The target was a YlxR domain-containing protein from Mycoplasmatota.

Target sequence: MNEKNNYSRKCVVTNKIFPIDELIRFDYNKIENKVTLDLEKNKKGRGCYLLNNQELWTIFFSKKCLNRSFKTNLSSKDYEVLYKELEEVLWRKKQTE

Starting antibody Fv, numbered sequentially along each chain: VH: QVQLVQSGAEVKKPGSSVKVSCKASGGTSSNSLVSWVRQAPGQGLEWMGWILPGYDYENYAQKFQGRVIITADESSNTAYMELNSLKSEDTAVYYCAKSSRERISGRGYRYRFGLAIWGQGTMVTVSS VL: DIVLTQTPLSLPVSLGDQASISCRSSQSVLEVFGVNLVHWYLQKPGQSPKLLIYKVSNRASGVPDRFSGSGSGTDFTLKISRVEAEDLGVYFCSQKDEDMRSTFGAGTKLELK

Folding the sequences together gives this model.
Amino acid sequence: MNEKNNYSRKCVVTNKIFPIDELIRFDYNKIENKVTLDLEKNKKGRGCYLLNNQELWTIFFSKKCLNRSFKTNLSSKDYEVLYKELEEVLWRKKQTE
Amino acid sequence: QVQLVQSGAEVKKPGSSVKVSCKASGGTSSNSLVSWVRQAPGQGLEWMGWILPGYDYENYAQKFQGRVIITADESSNTAYMELNSLKSEDTAVYYCAKSSRERISGRGYRYRFGLAIWGQGTMVTVSS
Amino acid sequence: DIVLTQTPLSLPVSLGDQASISCRSSQSVLEVFGVNLVHWYLQKPGQSPKLLIYKVSNRASGVPDRFSGSGSGTDFTLKISRVEAEDLGVYFCSQKDEDMRSTFGAGTKLELK
């Protein structure tokens, strides 16, 4: 089947370029001042990308990379919610590989 | 079930370099950092750095910055640690190590942060 | 770098004794969602270190329940409720920071009286 996602983006932790299918996208909706996990990569806000490797998730959340990337003030609780959502969804996907 | 097998012992002269290999078997190397830790005779453990294989992304302890180069070859599942400008103080056992995943009933796997998997160690002796 | 100070450096015991090892950090250790990234290892003579406890209190696979870990912030403790011969060796605490960099304590040698 044809690939829809034939582009690459920079991982905010490593600052290196990866194919989009290796990346996790977070979406910032500036009007609502809301950050969400964008699994389908189809949301319209500003994007921030993270390589899909678990040890980088710890660095990403500990350094509050979304706050810097989106110039916003997410709390530790906000990050905890995103991390738990990410852990639940992507652990399931990794099991099937 | 991941195993780390390191290259054999080496005897080096001061001023030379050593390159220790660490080969992973059991098939999960691309998803975790490979760390390097050394231990001088009768001394404690000293972290040197890590690499995320396949992504050219590494981090070094300040003490070793500029002298250590950690690399990985994804095709052979092998990581390397090269230490340059050797001194007698670099005589130590060099370990590679990595974290593991642990099965969680009903939720798949949870990532562990401790170094659960260790190589057998490589003795490097620096003497004239 | 965060310095980890272990006490005691040598802990002589009799088999069946309770043992307690302290690890104190020079500054607050990183929390990942409320849990410090502090780990404990046992190294027996001639062997590689083995992970005992990760994230303060979680036992690694195959570690008996006589081992327990506790603590927060700067003070962490490993306890062995009843020391067995296989528990003898050197115990190391460690921590990971936000870049996944590690430091280790100097070690505590658990040995027979």
């Amino acid at each position: 089947m044809n690939e829809k996602n034939n582009y690459s983006r920079k991982c905010v932790v490593t600052n290196k370029i990866f194919p989009i299918d290796e990346l996790i996208r977070f979406d910032y909706n500036k009007i609502e001042n809301k950050v969400t996990l964008d699994l389908e990569k189809n949301k319209k806000g500003r994007g921030c990308y993270l390589l899909n490797n678990q040890e980088l998730w710890t660095i990403f959340f500990s350094k509050k990379c979304l706050n810097r990337s989106f110039k916003t003030n997410l709390s530790s609780k906000d990050y905890e919610v995103l991390y738990k959502e990410l852990e639940e969804v992507l652990w399931r996907k990794k099991q099937t590989e | 079930q991941v195993q780390l097998v390191q290259s054999g012992a080496e005897v080096k002269k001061p001023g030379s370099s050593v390159k220790v290999s660490c080969k992973a078997s059991g098939g999960t190397s691309s998803n975790s950092l490979v760390s390097w830790v050394r231990q001088a005779p009768g001394q404690g453990l000293e972290w040197m750095g890590w690499i995320l294989p396949g992504y050219d992304y590494e981090n070094y302890a300040q003490k070793f910055q500029g002298r250590v180069i950690i690399t990985a070859d994804e095709s052979s599942n092998t990581a390397y640690m090269e230490l340059n400008s050797l001194k007698s103080e670099d005589t130590a056992v060099y370990y590679c190590a990595k974290s593991s995943r642990e099965r969680i009933s009903g939720r798949g796997y949870r990532y562990r942060f401790g170094l659960a998997i260790w190589g057998q160690g490589t003795m490097v002796t620096v003497s004239s | 770098d965060i310095v980890l100070t272990q006490t005691p450096l040598s802990l002589p015991v009799s088999l069946g004794d309770q043992a307690s090892i302290s690890c104190r950090s020079s500054q607050s250790v990183l929390e990942v969602f409320g849990v410090n990234l502090v780990h404990w290892y046992l190294q027996k003579p001639g062997q590689s270190p083995k992970l005992l406890i990760y994230k303060v209190s979680n036992r690694a696979s195959g570690v008996p329940d006589r081992f327990s870990g506790s603590g927060s912030g700067t003070d962490f403790t490993l306890k062995i409720s009843r020391v067995e011969a296989e528990d003898l060796g050197v115990y190391f605490c460690s921590q990971k920071d936000e870049d996944m960099r590690s430091t280790f304590g100097a070690g505590t040698k658990l040995e027979l009286k």

All structures and binding effects were predicted by computation, and none was measured.

The first candidate combined VH Y57W with VL L30E. VH Tyr57 lay against target Thr14 and Leu56, and VL Leu30 against target Ser62. Compared with the starting design, predicted binding was about equivalent, and neither mutation was kept. The tryptophan also reached target Val13 and Ile59, while the glutamate made no lasting contact. A gain at one site may have offset a loss at the other, or neither may have mattered much.

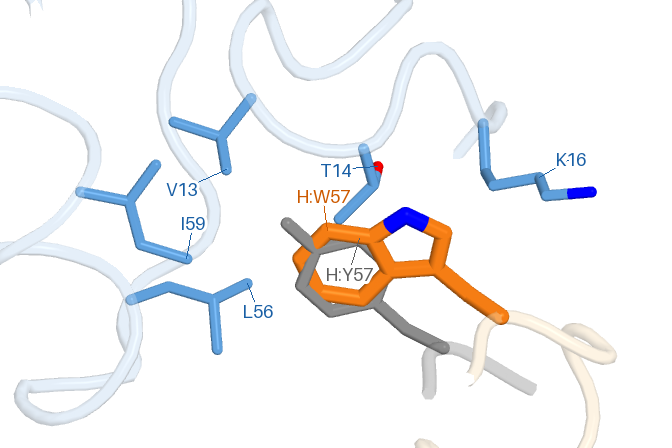
VH Y57W beside target Val13, Thr14, Lys16, Leu56 and Ile59, with the old side chain gray, the new one orange and target residues blue. In every panel, a dashed line is a polar contact in that particular model; the description keeps to bonds found in a majority of the models.

VH Y57F/R101F changed the same tyrosine along with VH Arg101, which only grazed target Gln54. Predicted binding improved over the starting design, making this the best design so far. VH Phe57 contacted target Val13, Thr14 and Leu56, VH Phe101 settled against target Gln54 and Glu55, and VH Tyr111 gained a backbone hydrogen bond to target Gln54. Fuller packing probably helped, although this comparison did not separate the two mutations.

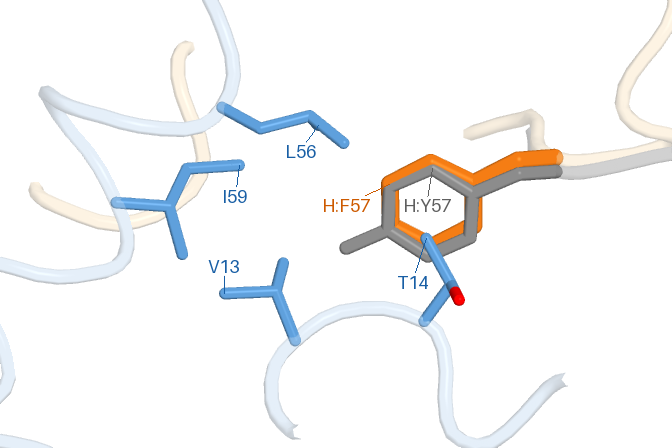
VH Y57F beside target Val13, Thr14, Leu56 and Ile59.

Next came VH L52V/Y55F/R110S. VH Leu52 rested on target Asn53 and Leu56, VH Tyr55 covered target Phe18 and Leu51, and VH Arg110 formed a salt bridge with target Glu87. Relative to the best design so far, the set was predicted to disfavor complex formation, and it was dropped. The phenylalanine kept the tyrosine's contacts, but the shorter valine hardly reached its partners, and the serine offered target Glu87 only a hydrogen bond. Looser packing and the missing charge pair were both plausible causes.

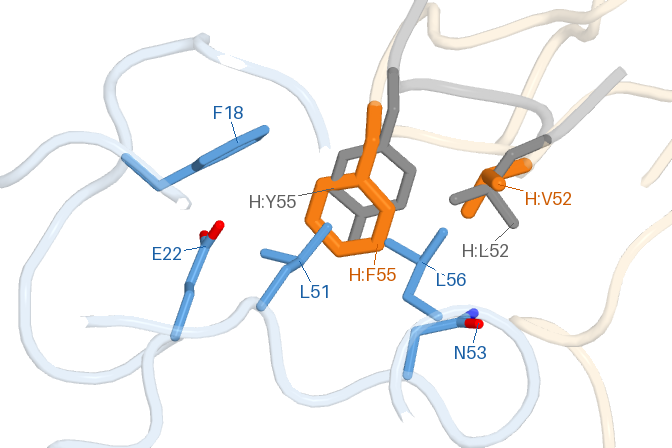
VH L52V/Y55F with target Phe18, Glu22, Leu51, Asn53 and Leu56.

VH N31G/L33F/Y111S replaced three residues involved in backbone hydrogen bonds: VH Asn31 with target Asn53, VH Leu33 with target Glu55, and VH Tyr111 with target Gln54. The leucine also lay against target Glu55, and the tyrosine against target Gln54 and Glu55. Modelled binding dropped, and the candidate was set aside. All three bonds survived, but the pose shifted, and VL lost contacts with target Ser62 and Tyr79. Adding a ring at one site and removing one at another may have reseated the binder, at a cost that new hydrogen bonds to target Glu55 did not repay.

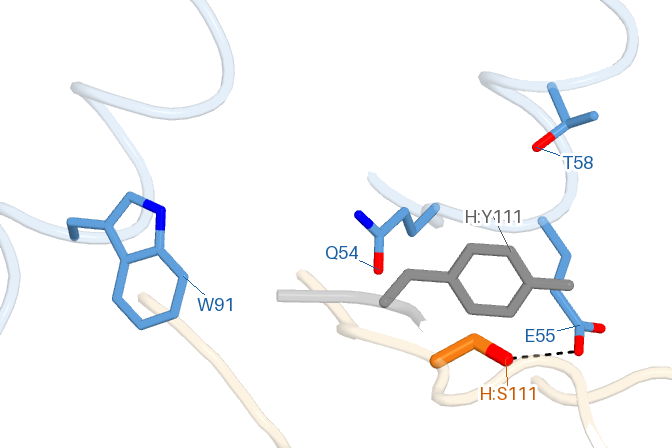
VH Y111S with target Gln54, Glu55, Thr58 and Trp91.

In VH S29N/F101W/Y109T, the original serine had no stable partner. VH Phe101 lay on target Gln54 and Glu55, while VH Tyr109 touched target Lys93 and made a backbone hydrogen bond to target Gln54. Against the best design so far, computed binding was roughly equivalent, so nothing was carried forward. In a shifted pose, the asparagine stayed free, the tryptophan only skimmed the target, and the threonine hydrogen-bonded to target Gln54. New contacts elsewhere, including VH Trp50 with target Ile59, may have balanced the lost packing.

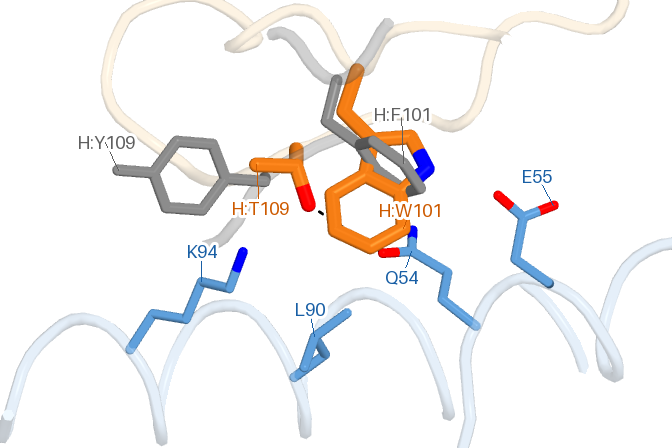
VH F101W/Y109T near target Gln54, Glu55, Leu90 and Lys94, with the old binder laid onto the new pose.

VH F57M with VL L30Y exchanged the ring on target Val13, Thr14 and Leu56, and the leucine on target Ser62. Predicted binding deteriorated versus the best design so far, and both mutations were discarded. The methionine no longer reached target Val13, while the tyrosine found no additional partner. The pose moved, and VH Tyr109 and Tyr111 lost their backbone hydrogen bonds to target Gln54. A flexible chain may have covered the largely nonpolar patch less well than a ring, or the bulkier VL residue may have displaced the binder.

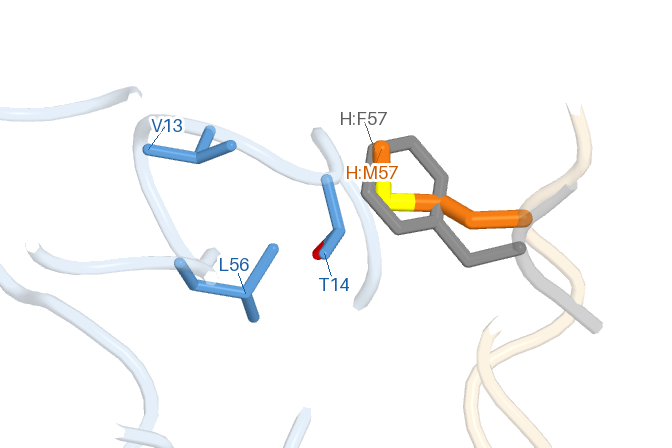
VH F57M beside target Val13, Thr14 and Leu56.

VH L33I with VL L30F altered two leucines, the first packed and backbone-bonded to target Glu55, the second touching target Ser62. In the prediction, the pair disfavored complex formation relative to the best design so far, and it was not retained. Both new residues kept the old contacts. Elsewhere, VH Asp56 gained a salt bridge with target Lys16, and VH Tyr111 lost its backbone hydrogen bond to target Gln54. That loss may have contributed, but contacts at the mutated sites did not explain the result.

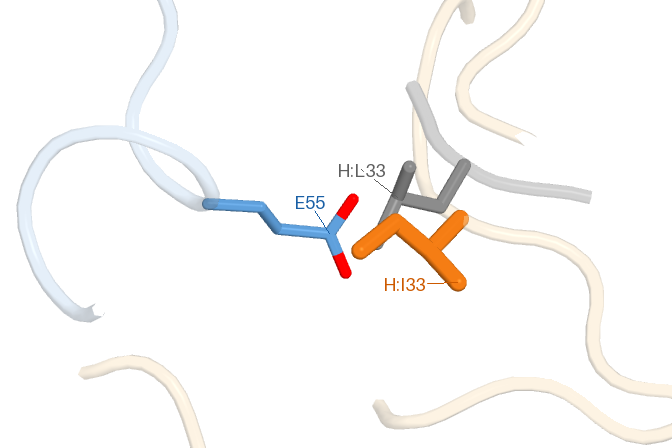
VH L33I next to target Glu55.

VH F57Y with VL V32P returned tyrosine to the site on target Val13, Thr14 and Leu56, and replaced a valine that brushed target Thr58 and Ser62. Expected binding stayed about level, leaving the best design so far unchanged. The tyrosine held all three contacts and the proline met target Ser62, while VL Phe33 lost touch with target Tyr79 and Glu80. Either ring seemed acceptable at VH position 57, which suggested, without proving it, that VH R101F had mattered in the earlier gain.

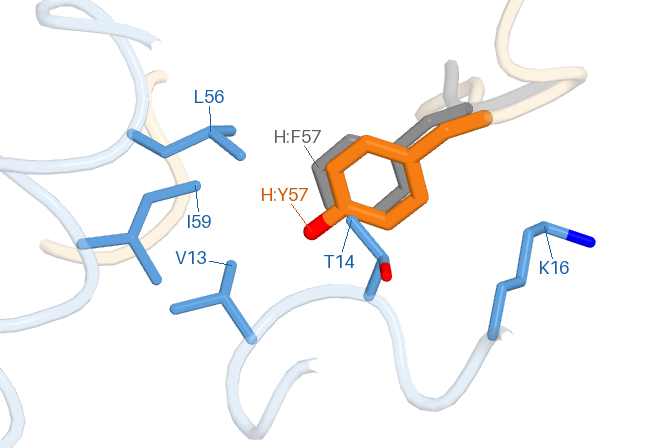
VH F57Y with target Val13, Thr14, Lys16, Leu56 and Ile59.

VH T28V/Y55N changed a threonine in faint contact with target Lys94 and the tyrosine over target Phe18 and Leu51. Versus the best design so far, predicted binding was weaker, and the candidate was dropped. The valine had no steady partner, the asparagine touched only target Phe18, and VH Tyr109 lost its backbone hydrogen bond to target Gln54. A short polar side chain probably could not span the two hydrophobic residues.

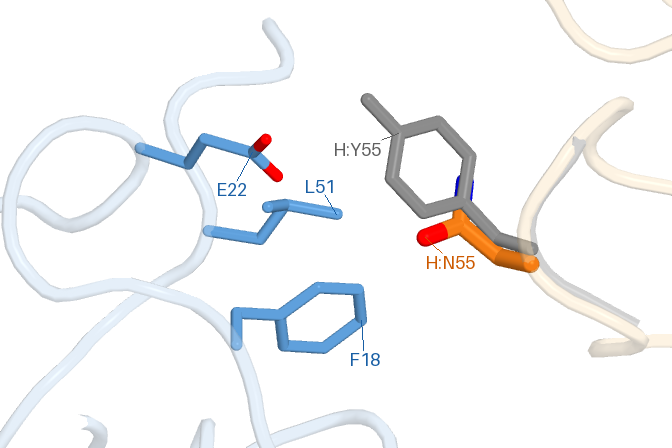
VH Y55N beside target Phe18, Glu22 and Leu51.

VH L33I/Y55K/G108R involved the leucine on target Glu55, the tyrosine on target Phe18 and Leu51, and a glycine that scarcely met target Trp91. Computed binding improved, and this candidate became the best design so far. VH Lys55 kept both hydrophobic contacts and added a salt bridge with target Glu22, as its long carbon chain and charged tip allow. VH Arg108 lay along target Trp91 and Lys94, and VH Asp56 traded a backbone hydrogen bond to target Lys16 for a salt bridge. VH Ile33 made the same contacts as leucine, so the two basic residues were the likelier contributors, though neither was tested alone.

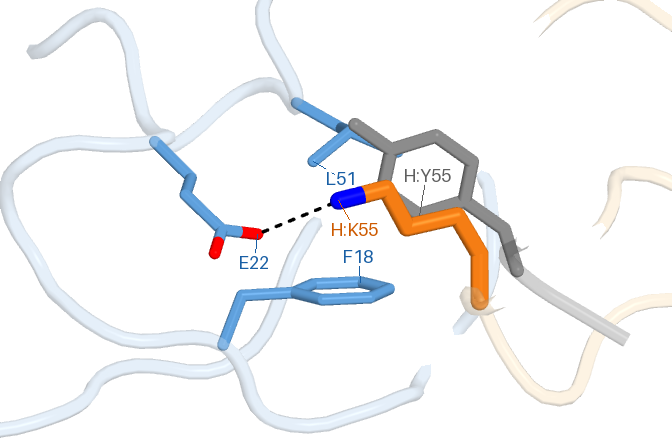
VH Y55K beside target Phe18, Glu22 and Leu51.

The next candidate joined VH L52Q/F57T to VL F33M. VH Leu52 contacted target Asn53 and Leu56, VH Phe57 target Thr14 and Leu56, and VL Phe33 target Phe61, Glu80 and Tyr83. Relative to the best design so far, these mutations were predicted to disfavor complex formation strongly, and they were rejected. The binder could not be placed reliably, so no new contacts could be assigned. Making both VH residues polar while removing the VL ring may have undermined two hydrophobic anchors at once.

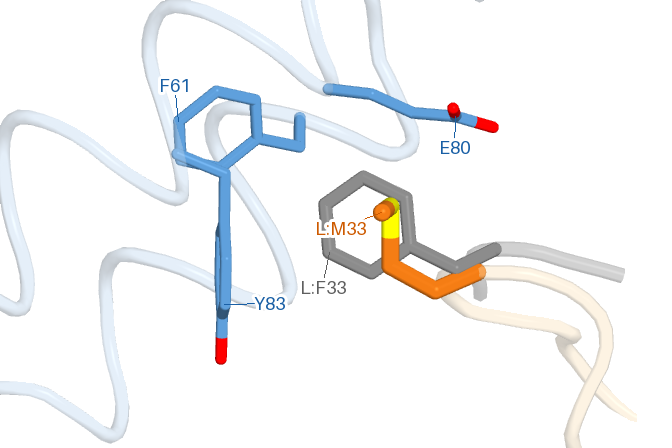
VL F33M with target Phe61, Glu80 and Tyr83.

VH L52I with VL L30F changed the leucine on target Asn53 and Leu56, and the leucine that by then only brushed target Ser62. Modelled binding fell, and neither mutation was kept. The phenylalanine sat against target Ser62, but the isoleucine lost target Asn53. VH Ile104 also lost contact with target Trp91, and VH Tyr111 its backbone hydrogen bond to target Gln54. Isoleucine's branching near the backbone may have fitted poorly, though the VL ring was equally suspect, since that bond had vanished each time VL position 30 was aromatic.

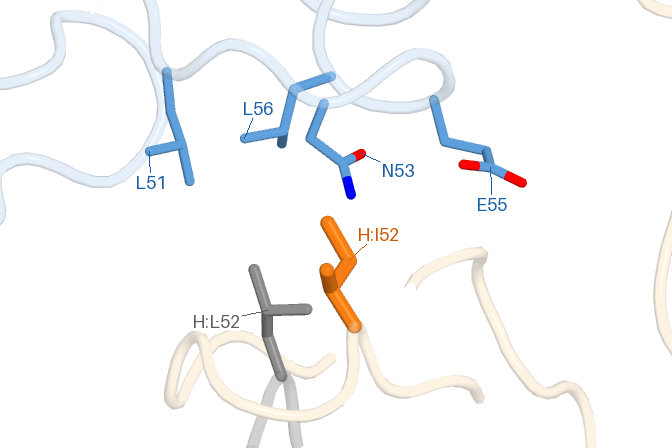
VH L52I with target Leu51, Asn53, Glu55 and Leu56.

VH F101Y with VL V32Y put tyrosines in place of the phenylalanine on target Glu55 and the valine that lightly touched target Thr58 and Ser62. Predicted binding was stronger than for the best design so far, and both mutations were carried forward. VH Tyr101 rested on target Gln54, while VL Tyr32 packed against target Trp57 and Thr58. The larger VL side chain plausibly covered helix surface that valine could not reach, although the VH mutation may have shared in the gain.

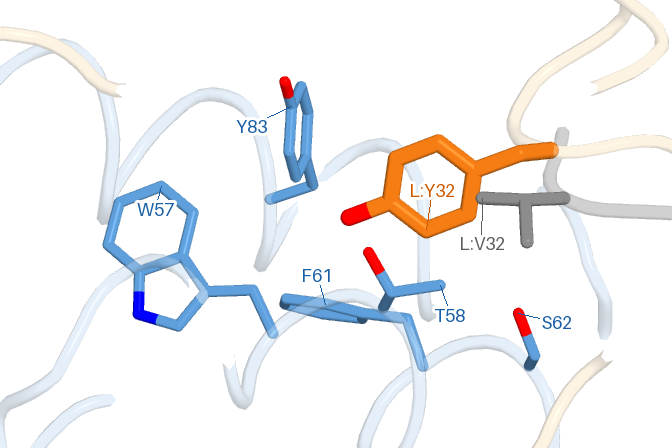
VL V32Y among target Trp57, Thr58, Phe61, Ser62 and Tyr83.

VH S99P/R110K replaced a serine that grazed target Glu55 and the arginine that paired with target Glu87 and leaned on target Trp91. Expected binding stayed roughly level, and the mutations were not adopted. The proline remained marginal, and the lysine kept the salt bridge without the tryptophan contact. Together with the earlier serine variant, this suggested that positive charge mattered more at VH position 110 than arginine's particular shape.

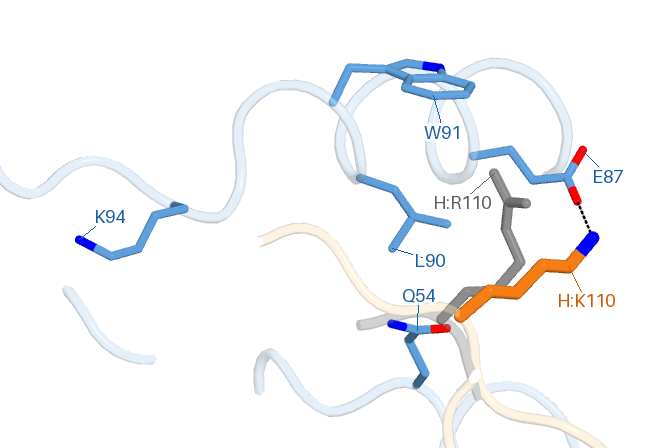
VH R110K with target Gln54, Glu87, Leu90, Trp91 and Lys94.

VH S105L with VL F33W changed a serine without lasting contacts and the ring set among target Phe61, Tyr79, Glu80 and Tyr83. Computed binding was about equivalent to that of the best design so far, which stayed in place. The leucine found no partner, and the tryptophan touched the same residues as phenylalanine. This aromatic patch appeared to accept a larger ring without rewarding it.

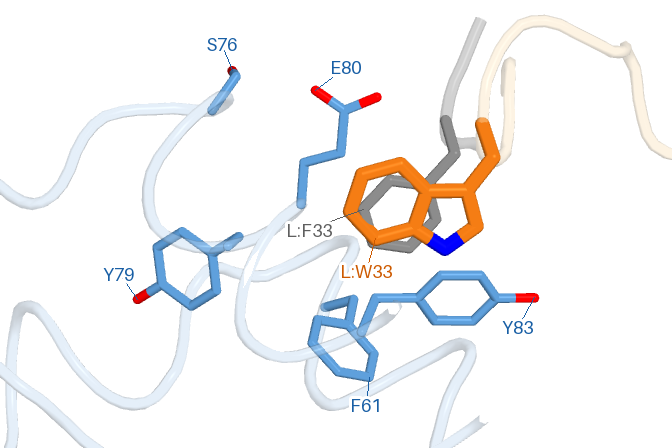
VL F33W among target Phe61, Ser76, Tyr79, Glu80 and Tyr83.

VH F113Y with VL L30R replaced a phenylalanine just within reach of target Thr58 and the leucine on target Ser62. Predicted binding held about steady versus the best design so far, and neither mutation was kept. The tyrosine only skimmed target Thr58 and Tyr83, and the arginine made no stable contact. As with glutamate earlier, losing the contact with target Ser62 seemed to cost little.

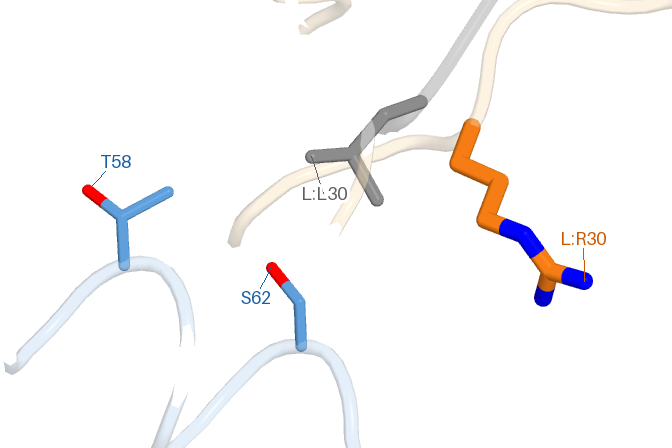
VL L30R near target Thr58 and Ser62.

The best design overall carried VH L33I/Y55K/Y57F/R101Y/G108R and VL V32Y. It was predicted to bind far better than the starting design, and its interface was modelled with confidence.

Final sequence: VH: QVQLVQSGAEVKKPGSSVKVSCKASGGTSSNSIVSWVRQAPGQGLEWMGWILPGKDFENYAQKFQGRVIITADESSNTAYMELNSLKSEDTAVYYCAKSSYERISGRRYRYRFGLAIWGQGTMVTVSS VL: DIVLTQTPLSLPVSLGDQASISCRSSQSVLEYFGVNLVHWYLQKPGQSPKLLIYKVSNRASGVPDRFSGSGSGTDFTLKISRVEAEDLGVYFCSQKDEDMRSTFGAGTKLELK

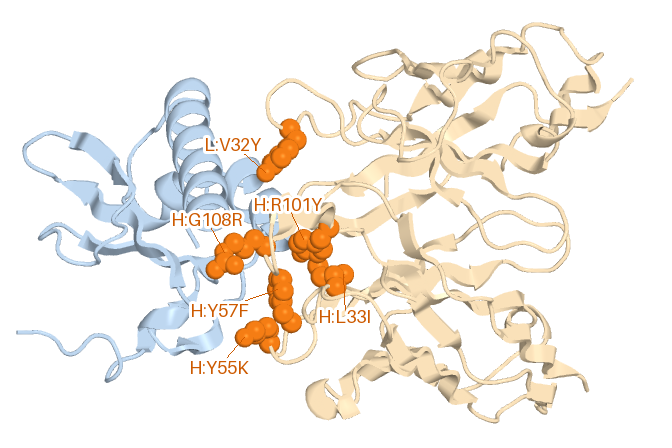
The whole final complex, with the target pale blue, the binder pale orange and side chains that differ from the start as orange spheres.

Because mutations always came in groups, preferences at single positions remained inferences. The predictions favored hydrophobic packing in two regions. One took leucine at VH 52 against target Leu56 and an aromatic ring at VH 57 over target Val13, Thr14, Leu56 and Ile59. The other took phenylalanine or tryptophan at VL 33 among target Phe61, Tyr79 and Tyr83, with tyrosine at VL 32 on target Trp57 and Thr58. Target Gln54 and Glu55 were held through packing and backbone hydrogen bonds by VH Ile33, Tyr101, Tyr109 and Tyr111, with VL Met100 alongside.

Around these regions, the favored design matched charges: VH Lys55 with target Glu22, arginine or lysine at VH 110 with target Glu87, and the unvaried VH Asp56 and VL Asp99 with target Lys16 and Lys63, respectively. It also had a long side chain, arginine, at VH 108. The predictions went against candidates that replaced VH Leu52, put a short polar residue at VH 55 or 110, removed the ring at VH 57, VH 111 or VL 33, or added one at VH 33 or VL 30.